Engineer: The target is 6,7-dimethyl-8-ribityllumazine synthase: MAKILILESIQNEYLASKILSSVNDILEENKFTIDTISVNEPFSLLCSASTSLELHDYDGVIILGTVFKDTPLENKLIYQEILRCFCDLSVHYALPVGFGMVLATDKEAAFSSIEKKARTAAHSCVDLIKFKNQFGLIANESFARYNN

The starting design is a 64-residue minibinder: NRIRAAGQLTALSVLIDLTDGEDPELIRAYDALHDAYEADDLSGVDFDRIQRIIAEAADRVFNQ

Co-folded model of the target and the binder:
């Protein structure tokens, strides 16, 4: 059974609960099992991912969180570095990653955009897992035809 | 097509955030594609146009 890791740093307990519930509904409808790790800081997401991937086999990872723009340049750099690191992780492990991070100016901006991004990240992760499985089947069929 | 839509939605969402929500073309493309993706009806989506929008915005943001 396919298993997805959710890593979240949504620095608001009510918002985190709402967003995780929405994402969990999507994943459970698609018959995935779910582990969830919550961290207080966006930079902790990468270490948590690395640690978890060393201990367990996951079919996909979903990243959810907020980075607030109180110091806009610093927050943009943090946001871009997290994106780069998870893209590198996805390529290195051939691992589907759903990216649902919001760079927001305030709480209201985060509320208005994070659910859409989180839902897209979940659906994207599911779709990529399904694509990866289909690609494996297509490659096996091509190998069989060649050897005939 | 769902894979292409998912990738474009991710790129659009990142570019919207990096441009502080000040590019209305990015927002319109994102909202329209998001609605089509959620409805699982991508038949009317012009992926090539959306890809051009993404590329032009990415050039402004990452390459100056």
């Amino acid at each position: 059974m396919a298993k997805i890791l959710i890593l979240e740093s949504i620095q608001n307990e009510y918002l985190a609960s709402k967003i995780l519930s929405s994402v969990n509904d999507i994943l459970e409808e698609n018959k995935f099992t779910i582990d969830t790790i919550s961290v207080n800081e966006p930079f902790s997401l990468l270490c948590s991912a690395s640690t978890s991937l060393e201990l367990h086999d996951y079919d996909g990872v979903i990243i959810l969180g907020t980075v607030f723009k109180d110091t806009p340049l610093e927050n943009k750099l943090i946001y871009q570095e997290i994106l780069r690191c998870f893209c590198d992780l996805s390529v290195h492990y051939a691992l589907p990653v759903g990216f649902g991070m919001v760079l927001a100016t305030d709480k209201e901006a985060a509320f208005s955009s994070i659910e859409k991004k989180a839902r897209t990240a979940a659906h994207s992760c599911v779709d990529l897992i399904k694509f990866k499985n289909q690609f494996g089947l297509i490659a096996n069929e091509s190998f069989a035809r060649y050897n005939n | 097509n769902r894979i292409r839509a998912a990738g474009q939605l991710t790129a659009l969402s990142v570019l919207i955030d990096l441009t502080d929500g000040e590019d209305p073309e990015l927002i319109r493309a994102y909202d329209a594609l998001h609605d089509a993706y959620e409805a699982d009806d991508l038949s009317g989506v012009d992926f090539d146009r959306i890809q051009r929008i993404i590329a032009e915005a990415a050039d402004r943001v990452f390459n100056q």

What does the site look like?

Analyst: All structures and outcomes here are computed predictions, not assay measurements. The site combines hydrophobic patches with charged helical surfaces. Target residues in this discussion are numbered 69 or higher, and lower numbers belong to the binder.

On binder helix 1, Ile3 rests against the target's Asp127, Leu128 and Phe131, Ala6 against Ser124, Leu9 against Thr120, and Val14 against Leu83 and Phe99. Asp17 pairs with Lys117. Binder helix 2 follows the target from Lys116 to Asp127. Each variant is compared with the reference, meaning the best design so far.

Engineer: What happens with aspartate 31 to tyrosine and glutamate 38 to threonine, both on helix 2?

Analyst: The variant is predicted to bind far worse. Asp31 and Glu38 form salt bridges with target Lys116 and Arg119, respectively, and the variant cannot be placed reliably. Losing both charges is a plausible cause, though the replacements cannot be judged separately.

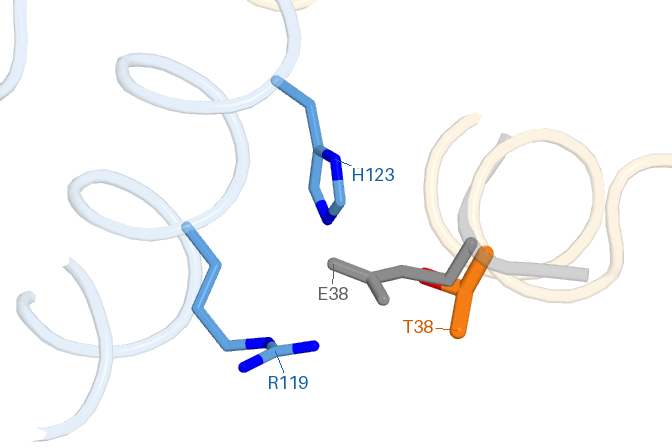
Glutamate 38 to threonine is overlaid on the reference pose near target Arg119 and His123, with the old side chain gray, the new one orange and target residues blue. Throughout, dashed lines are the polar contacts of just the one model drawn; the discussion ignores those that don't recur across predictions.

Engineer: And glutamate 38 to aspartate alone?

Analyst: It ranks worse, with an uncertain pose. Aspartate keeps the charge but is one carbon shorter, so the bridge to Arg119 may depend on glutamate's reach.

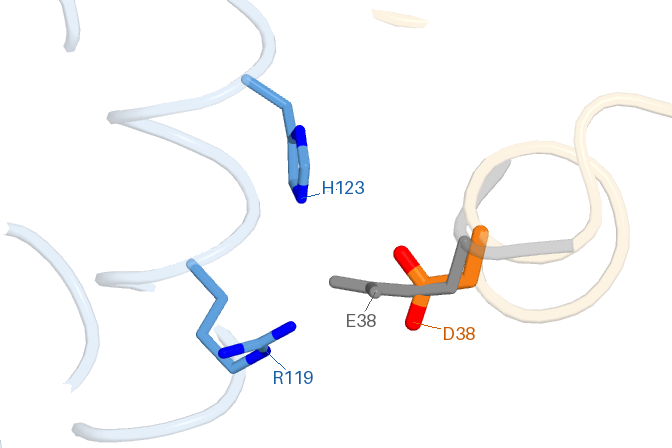
Glutamate 38 to aspartate is shown beside target Arg119 and His123.

Engineer: On helix 1, how about valine 14 to threonine with aspartate 17 to tyrosine?

Analyst: Together they are predicted to weaken binding greatly, and no dependable pose emerges. Threonine would bring a hydroxyl to Val14's nonpolar patch. Tyrosine gives up Asp17's salt bridge to Lys117 and probably disturbs its hydrogen bonds to Tyr79 and the Leu103 backbone. Either could be responsible.

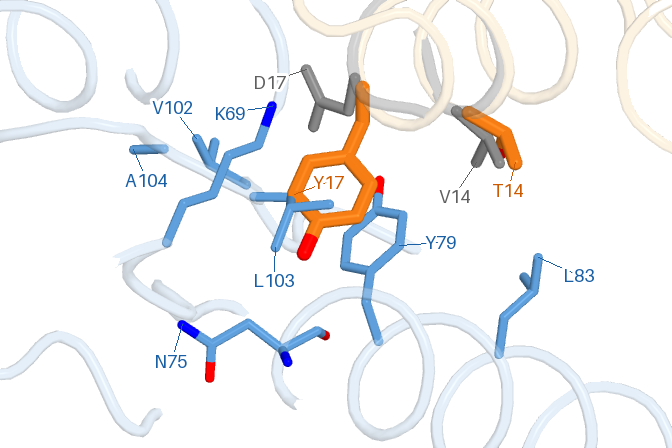
Valine 14 to threonine and aspartate 17 to tyrosine are overlaid on the reference pose near target Tyr79, Leu83 and Leu103.

Engineer: What does histidine 34 to aspartate do on helix 2?

Analyst: It is computed to be unfavorable. His34 lies against target Lys116, while the aspartate's contacts are unresolved. An acid beside lysine sounds attractive, but this position may need a larger surface against the lysine's hydrocarbon stem.

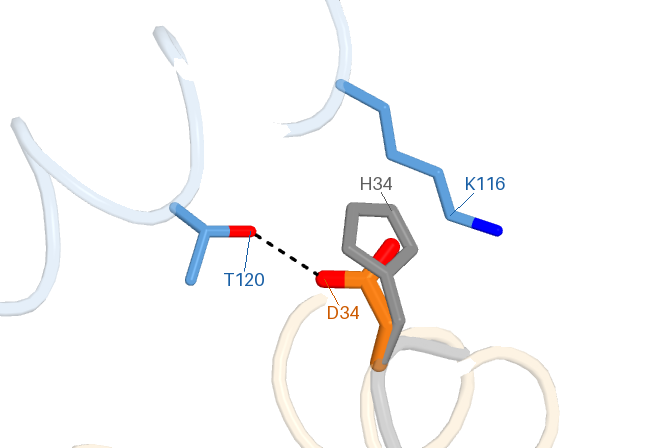
Histidine 34 to aspartate appears with target Lys116 and Thr120.

Engineer: What about aspartate 17 to lysine with histidine 34 to tyrosine?

Analyst: That ranks far worse and has no trustworthy placement. Reversing the charge of Asp17 would turn attraction to Lys117 into repulsion. This could account for the result, so the pair says little about tyrosine at 34.

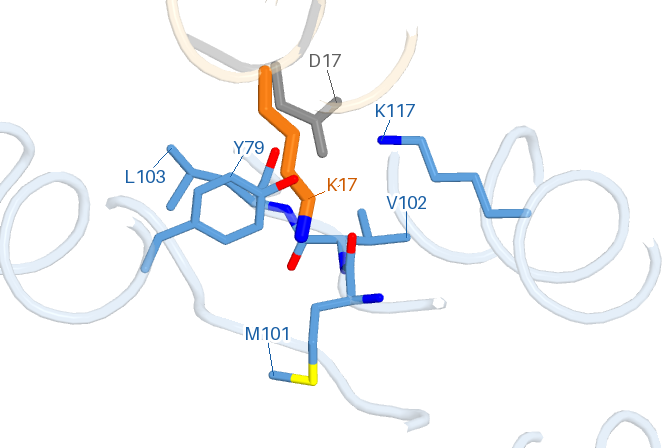
Aspartate 17 to lysine is overlaid on the reference pose near target Tyr79, Leu103 and Lys117.

Engineer: And tyrosine 37 to arginine on helix 2, with alanine 55 to aspartate on helix 3?

Analyst: This variant is predicted to bind better, and both replacements enter the reference. Tyr37 hydrogen-bonds to target Asp127 and the backbone of His123 and Ser124. Arg37 trades those bonds for a salt bridge to Asp127, still lying against His123. Elsewhere, Ser13 gains a hydrogen bond to Lys117, as do Tyr30 and His34 to Thr120. Position 55 has no lasting target contact either way, which suggests arginine as the cause without isolating it.

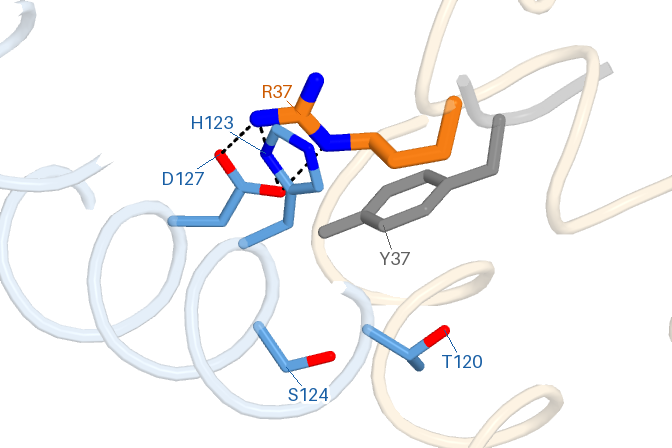
Tyrosine 37 to arginine is shown with target Thr120, His123, Ser124 and Asp127.

Engineer: Back on helix 1, how does alanine 6 to lysine fare?

Analyst: Predicted binding is much weaker. The methyl group of Ala6 nestles against Ser124, and the lysine variant has no clear pose. A long, charged side chain probably cannot fit where the helices approach so closely.

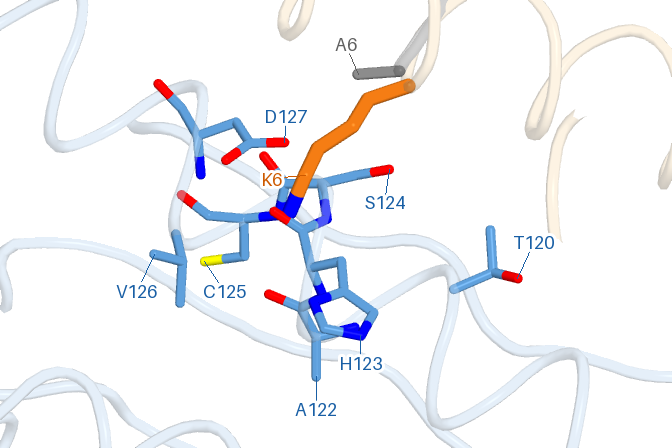
Alanine 6 to lysine is overlaid on the reference pose near target Thr120, His123, Ser124 and Asp127.

Engineer: What about alanine 6 to valine with leucine 18 to serine, on the same helix?

Analyst: The pair is computed to be strongly unfavorable, leaving the binder's position unclear. Branched valine may crowd Ser124, while serine lacks the bulk that Leu18 lays against Tyr79 and Gln80. Both also favor helices less than the residues they replace, and their effects cannot be separated.

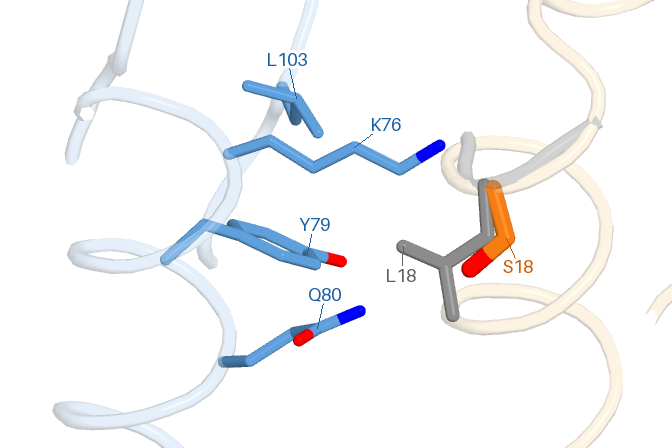
Leucine 18 to serine is overlaid on the reference pose near target Lys76, Tyr79 and Gln80.

Engineer: And leucine 9 to tyrosine with aspartate 31 to asparagine?

Analyst: It ranks far worse, and its contacts cannot be read reliably. Tyrosine may be too bulky for Leu9's place against Thr120, and neutral asparagine cannot keep the salt bridge to Lys116. Either change might explain it.

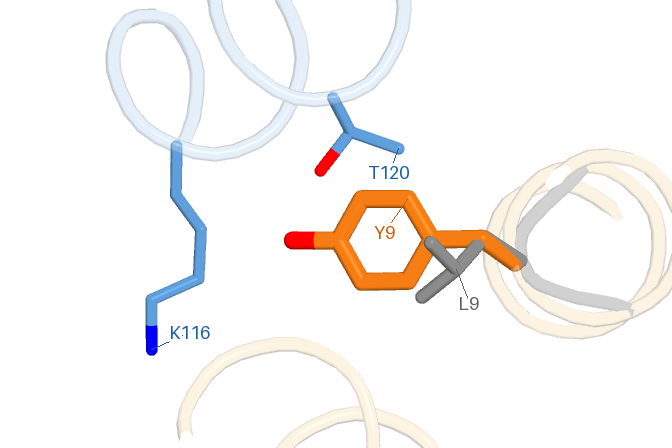
Leucine 9 to tyrosine is overlaid on the reference pose near target Lys116 and Thr120.

Engineer: What comes of leucine 18 to alanine with histidine 34 to leucine?

Analyst: The ranking is about the same, so neither is kept. Ala18 loses Leu18's contacts with Lys76, Tyr79 and Gln80, and Asp17 loses its hydrogen bond to Tyr79. Leu34 stays against Lys116 without histidine's bond to Thr120. Meanwhile, Tyr30 gains a hydrogen bond to the Lys116 backbone, and Glu38 settles against His123. The gains and losses may cancel.

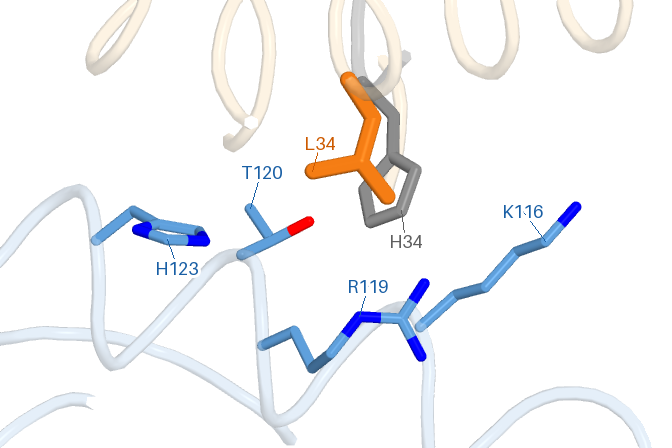
Histidine 34 to leucine appears among target Lys116, Arg119, Thr120 and His123.

Engineer: How about leucine 9 to methionine and glutamate 38 to methionine?

Analyst: They are predicted to weaken binding sharply, with no settled pose. In the reference, Glu38 pairs with Arg119 and hydrogen-bonds to His123, roles that methionine is ill suited to fill. A more flexible chain at 9 may also fit Thr120 less snugly, though its share is unknown.

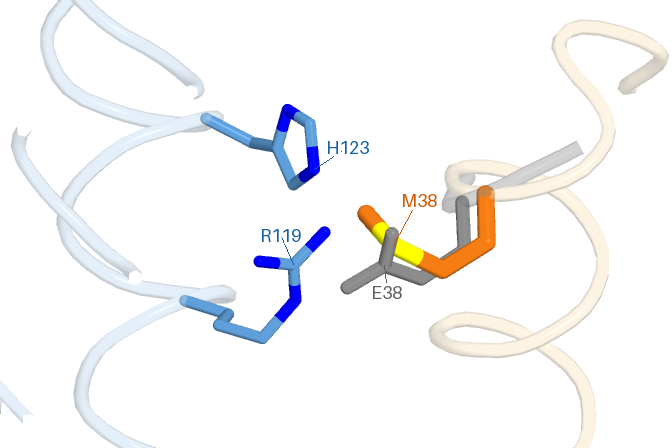
Glutamate 38 to methionine is overlaid on the reference pose near target Arg119 and His123.

Engineer: And histidine 34 to aspartate with arginine 37 to tyrosine?

Analyst: This is predicted to bind worse, and its placement is doubtful. It removes the histidine that meets Lys116 and Thr120, along with the salt bridge to Asp127. The result agrees with the earlier variants at both positions.

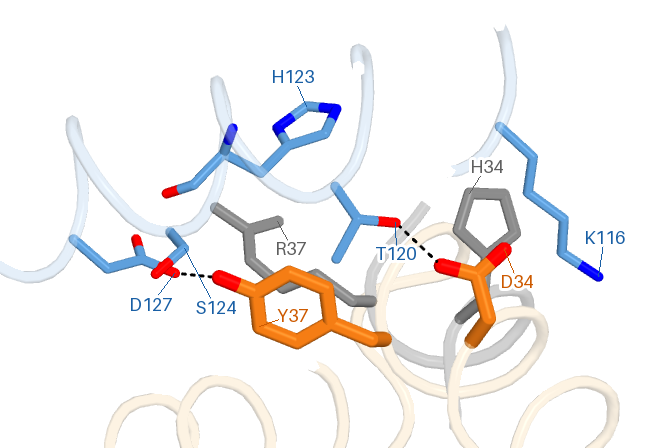
Histidine 34 to aspartate and arginine 37 to tyrosine are shown with target Lys116, Thr120, His123 and Asp127.

Engineer: What does histidine 34 to phenylalanine do alone?

Analyst: It ranks far better and becomes the reference. Phe34 keeps the contact with Lys116 and also lies against Arg119, although the His34 hydrogen bond to Thr120 and a Ser13 hydrogen bond to Lys117 disappear. Lysine and arginine have long hydrocarbon stems, and covering them with a nonpolar ring apparently outweighs those bonds. The earlier leucine makes no such contact with Arg119, and any benefit from tyrosine may be hidden by the accompanying Lys17.

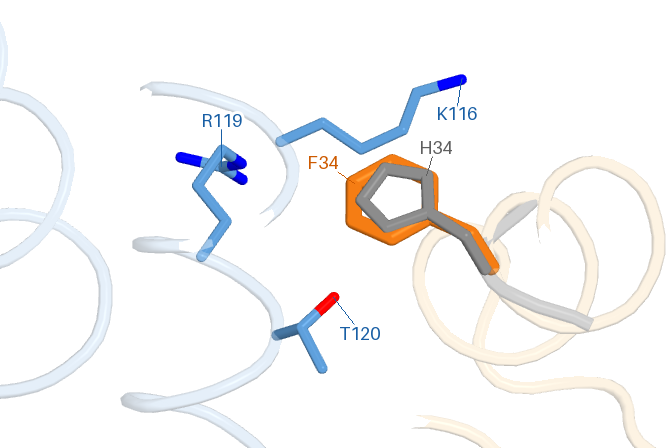
Histidine 34 to phenylalanine is shown beside target Lys116, Arg119 and Thr120.

Engineer: What about arginine 4 to alanine on helix 1, with phenylalanine 62 to arginine on helix 3?

Analyst: The pair is computed to be favorable, and both are carried forward. Position 4 has no persistent target contact before or after. Phe62 only grazes Gln80, and Arg62 has no regular partner on the target. The contacts do not explain this gain.

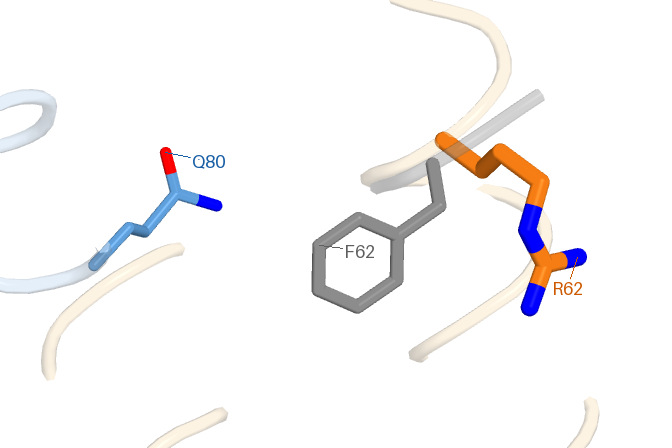
Phenylalanine 62 to arginine appears with target Gln80.

Engineer: And alanine 6 to glycine?

Analyst: That ranks worse. Ala6 sits against Ser124 and makes a backbone hydrogen bond to it, whereas glycine only brushes it. Arg2 loses its salt bridge to Asp127, though it also escapes the like charge of Lys130, and Ser13 gains contact with Lys117. The methyl group probably both fills a small space and steadies the helix.

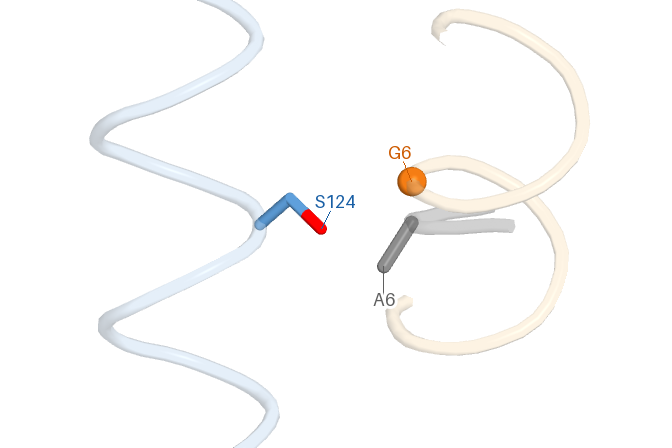
Alanine 6 to glycine is shown beside target Ser124.

Engineer: How does leucine 18 to arginine fare?

Analyst: It is predicted to bind far worse. Leu18 rests against Tyr79 and Gln80, with a backbone hydrogen bond to Lys76, while arginine merely skims Gln80. The Ala6 hydrogen bond to Ser124 and the Phe34 contact with Arg119 also vanish. Since alanine is tolerated here alongside Leu34, the problem may be a long, positive side chain near Lys76 more than the loss of leucine.

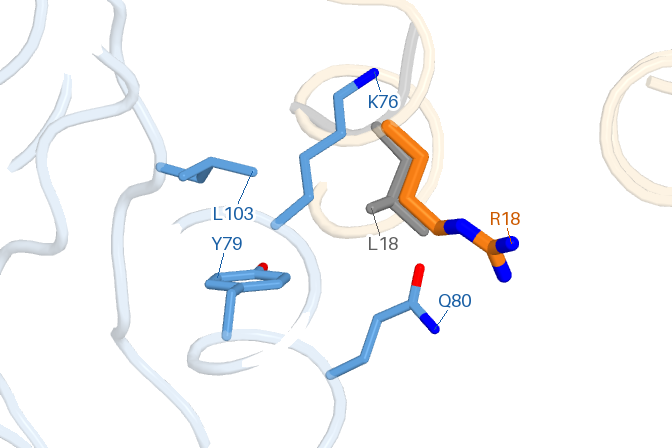
Leucine 18 to arginine appears with target Lys76, Tyr79, Gln80 and Leu103.

Engineer: Which design is best overall?

Analyst: The one combining arginine 4 to alanine, histidine 34 to phenylalanine, tyrosine 37 to arginine, alanine 55 to aspartate and phenylalanine 62 to arginine. It ranks far better than the start, and its interface is predicted with confidence. Its sequence is: NRIAAAGQLTALSVLIDLTDGEDPELIRAYDALFDAREADDLSGVDFDRIQRIIDEAADRVRNQ

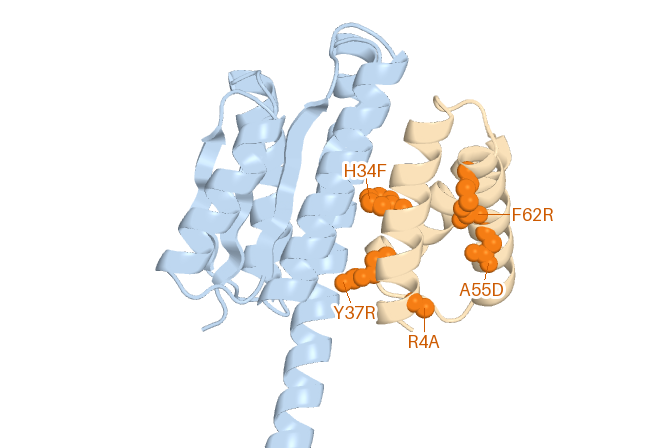
The whole final complex shows the target in pale blue and the binder in pale orange, with side chains that differ from the start as orange spheres.

Engineer: So what does this target want from a binder?

Analyst: On helix 1, the predictions favor alanine at 6, where both lysine and glycine rank lower. They also favor keeping nonpolar Leu9, Val14 and Leu18, and Asp17 opposite target Lys117, although most of that evidence comes from paired replacements. Ile3 adds hydrophobic contact but is never varied.

On helix 2, they favor phenylalanine at 34 across target Lys116 and Arg119, and glutamate at 38 with the reach to meet Arg119. Paired replacements also support Asp31 facing Lys116 and Arg37 facing Asp127. They argue against bulk at 6, aspartate at 34 or 38, positive charge at 18 and probably 17, and removing the acids that meet the target's basic side chains.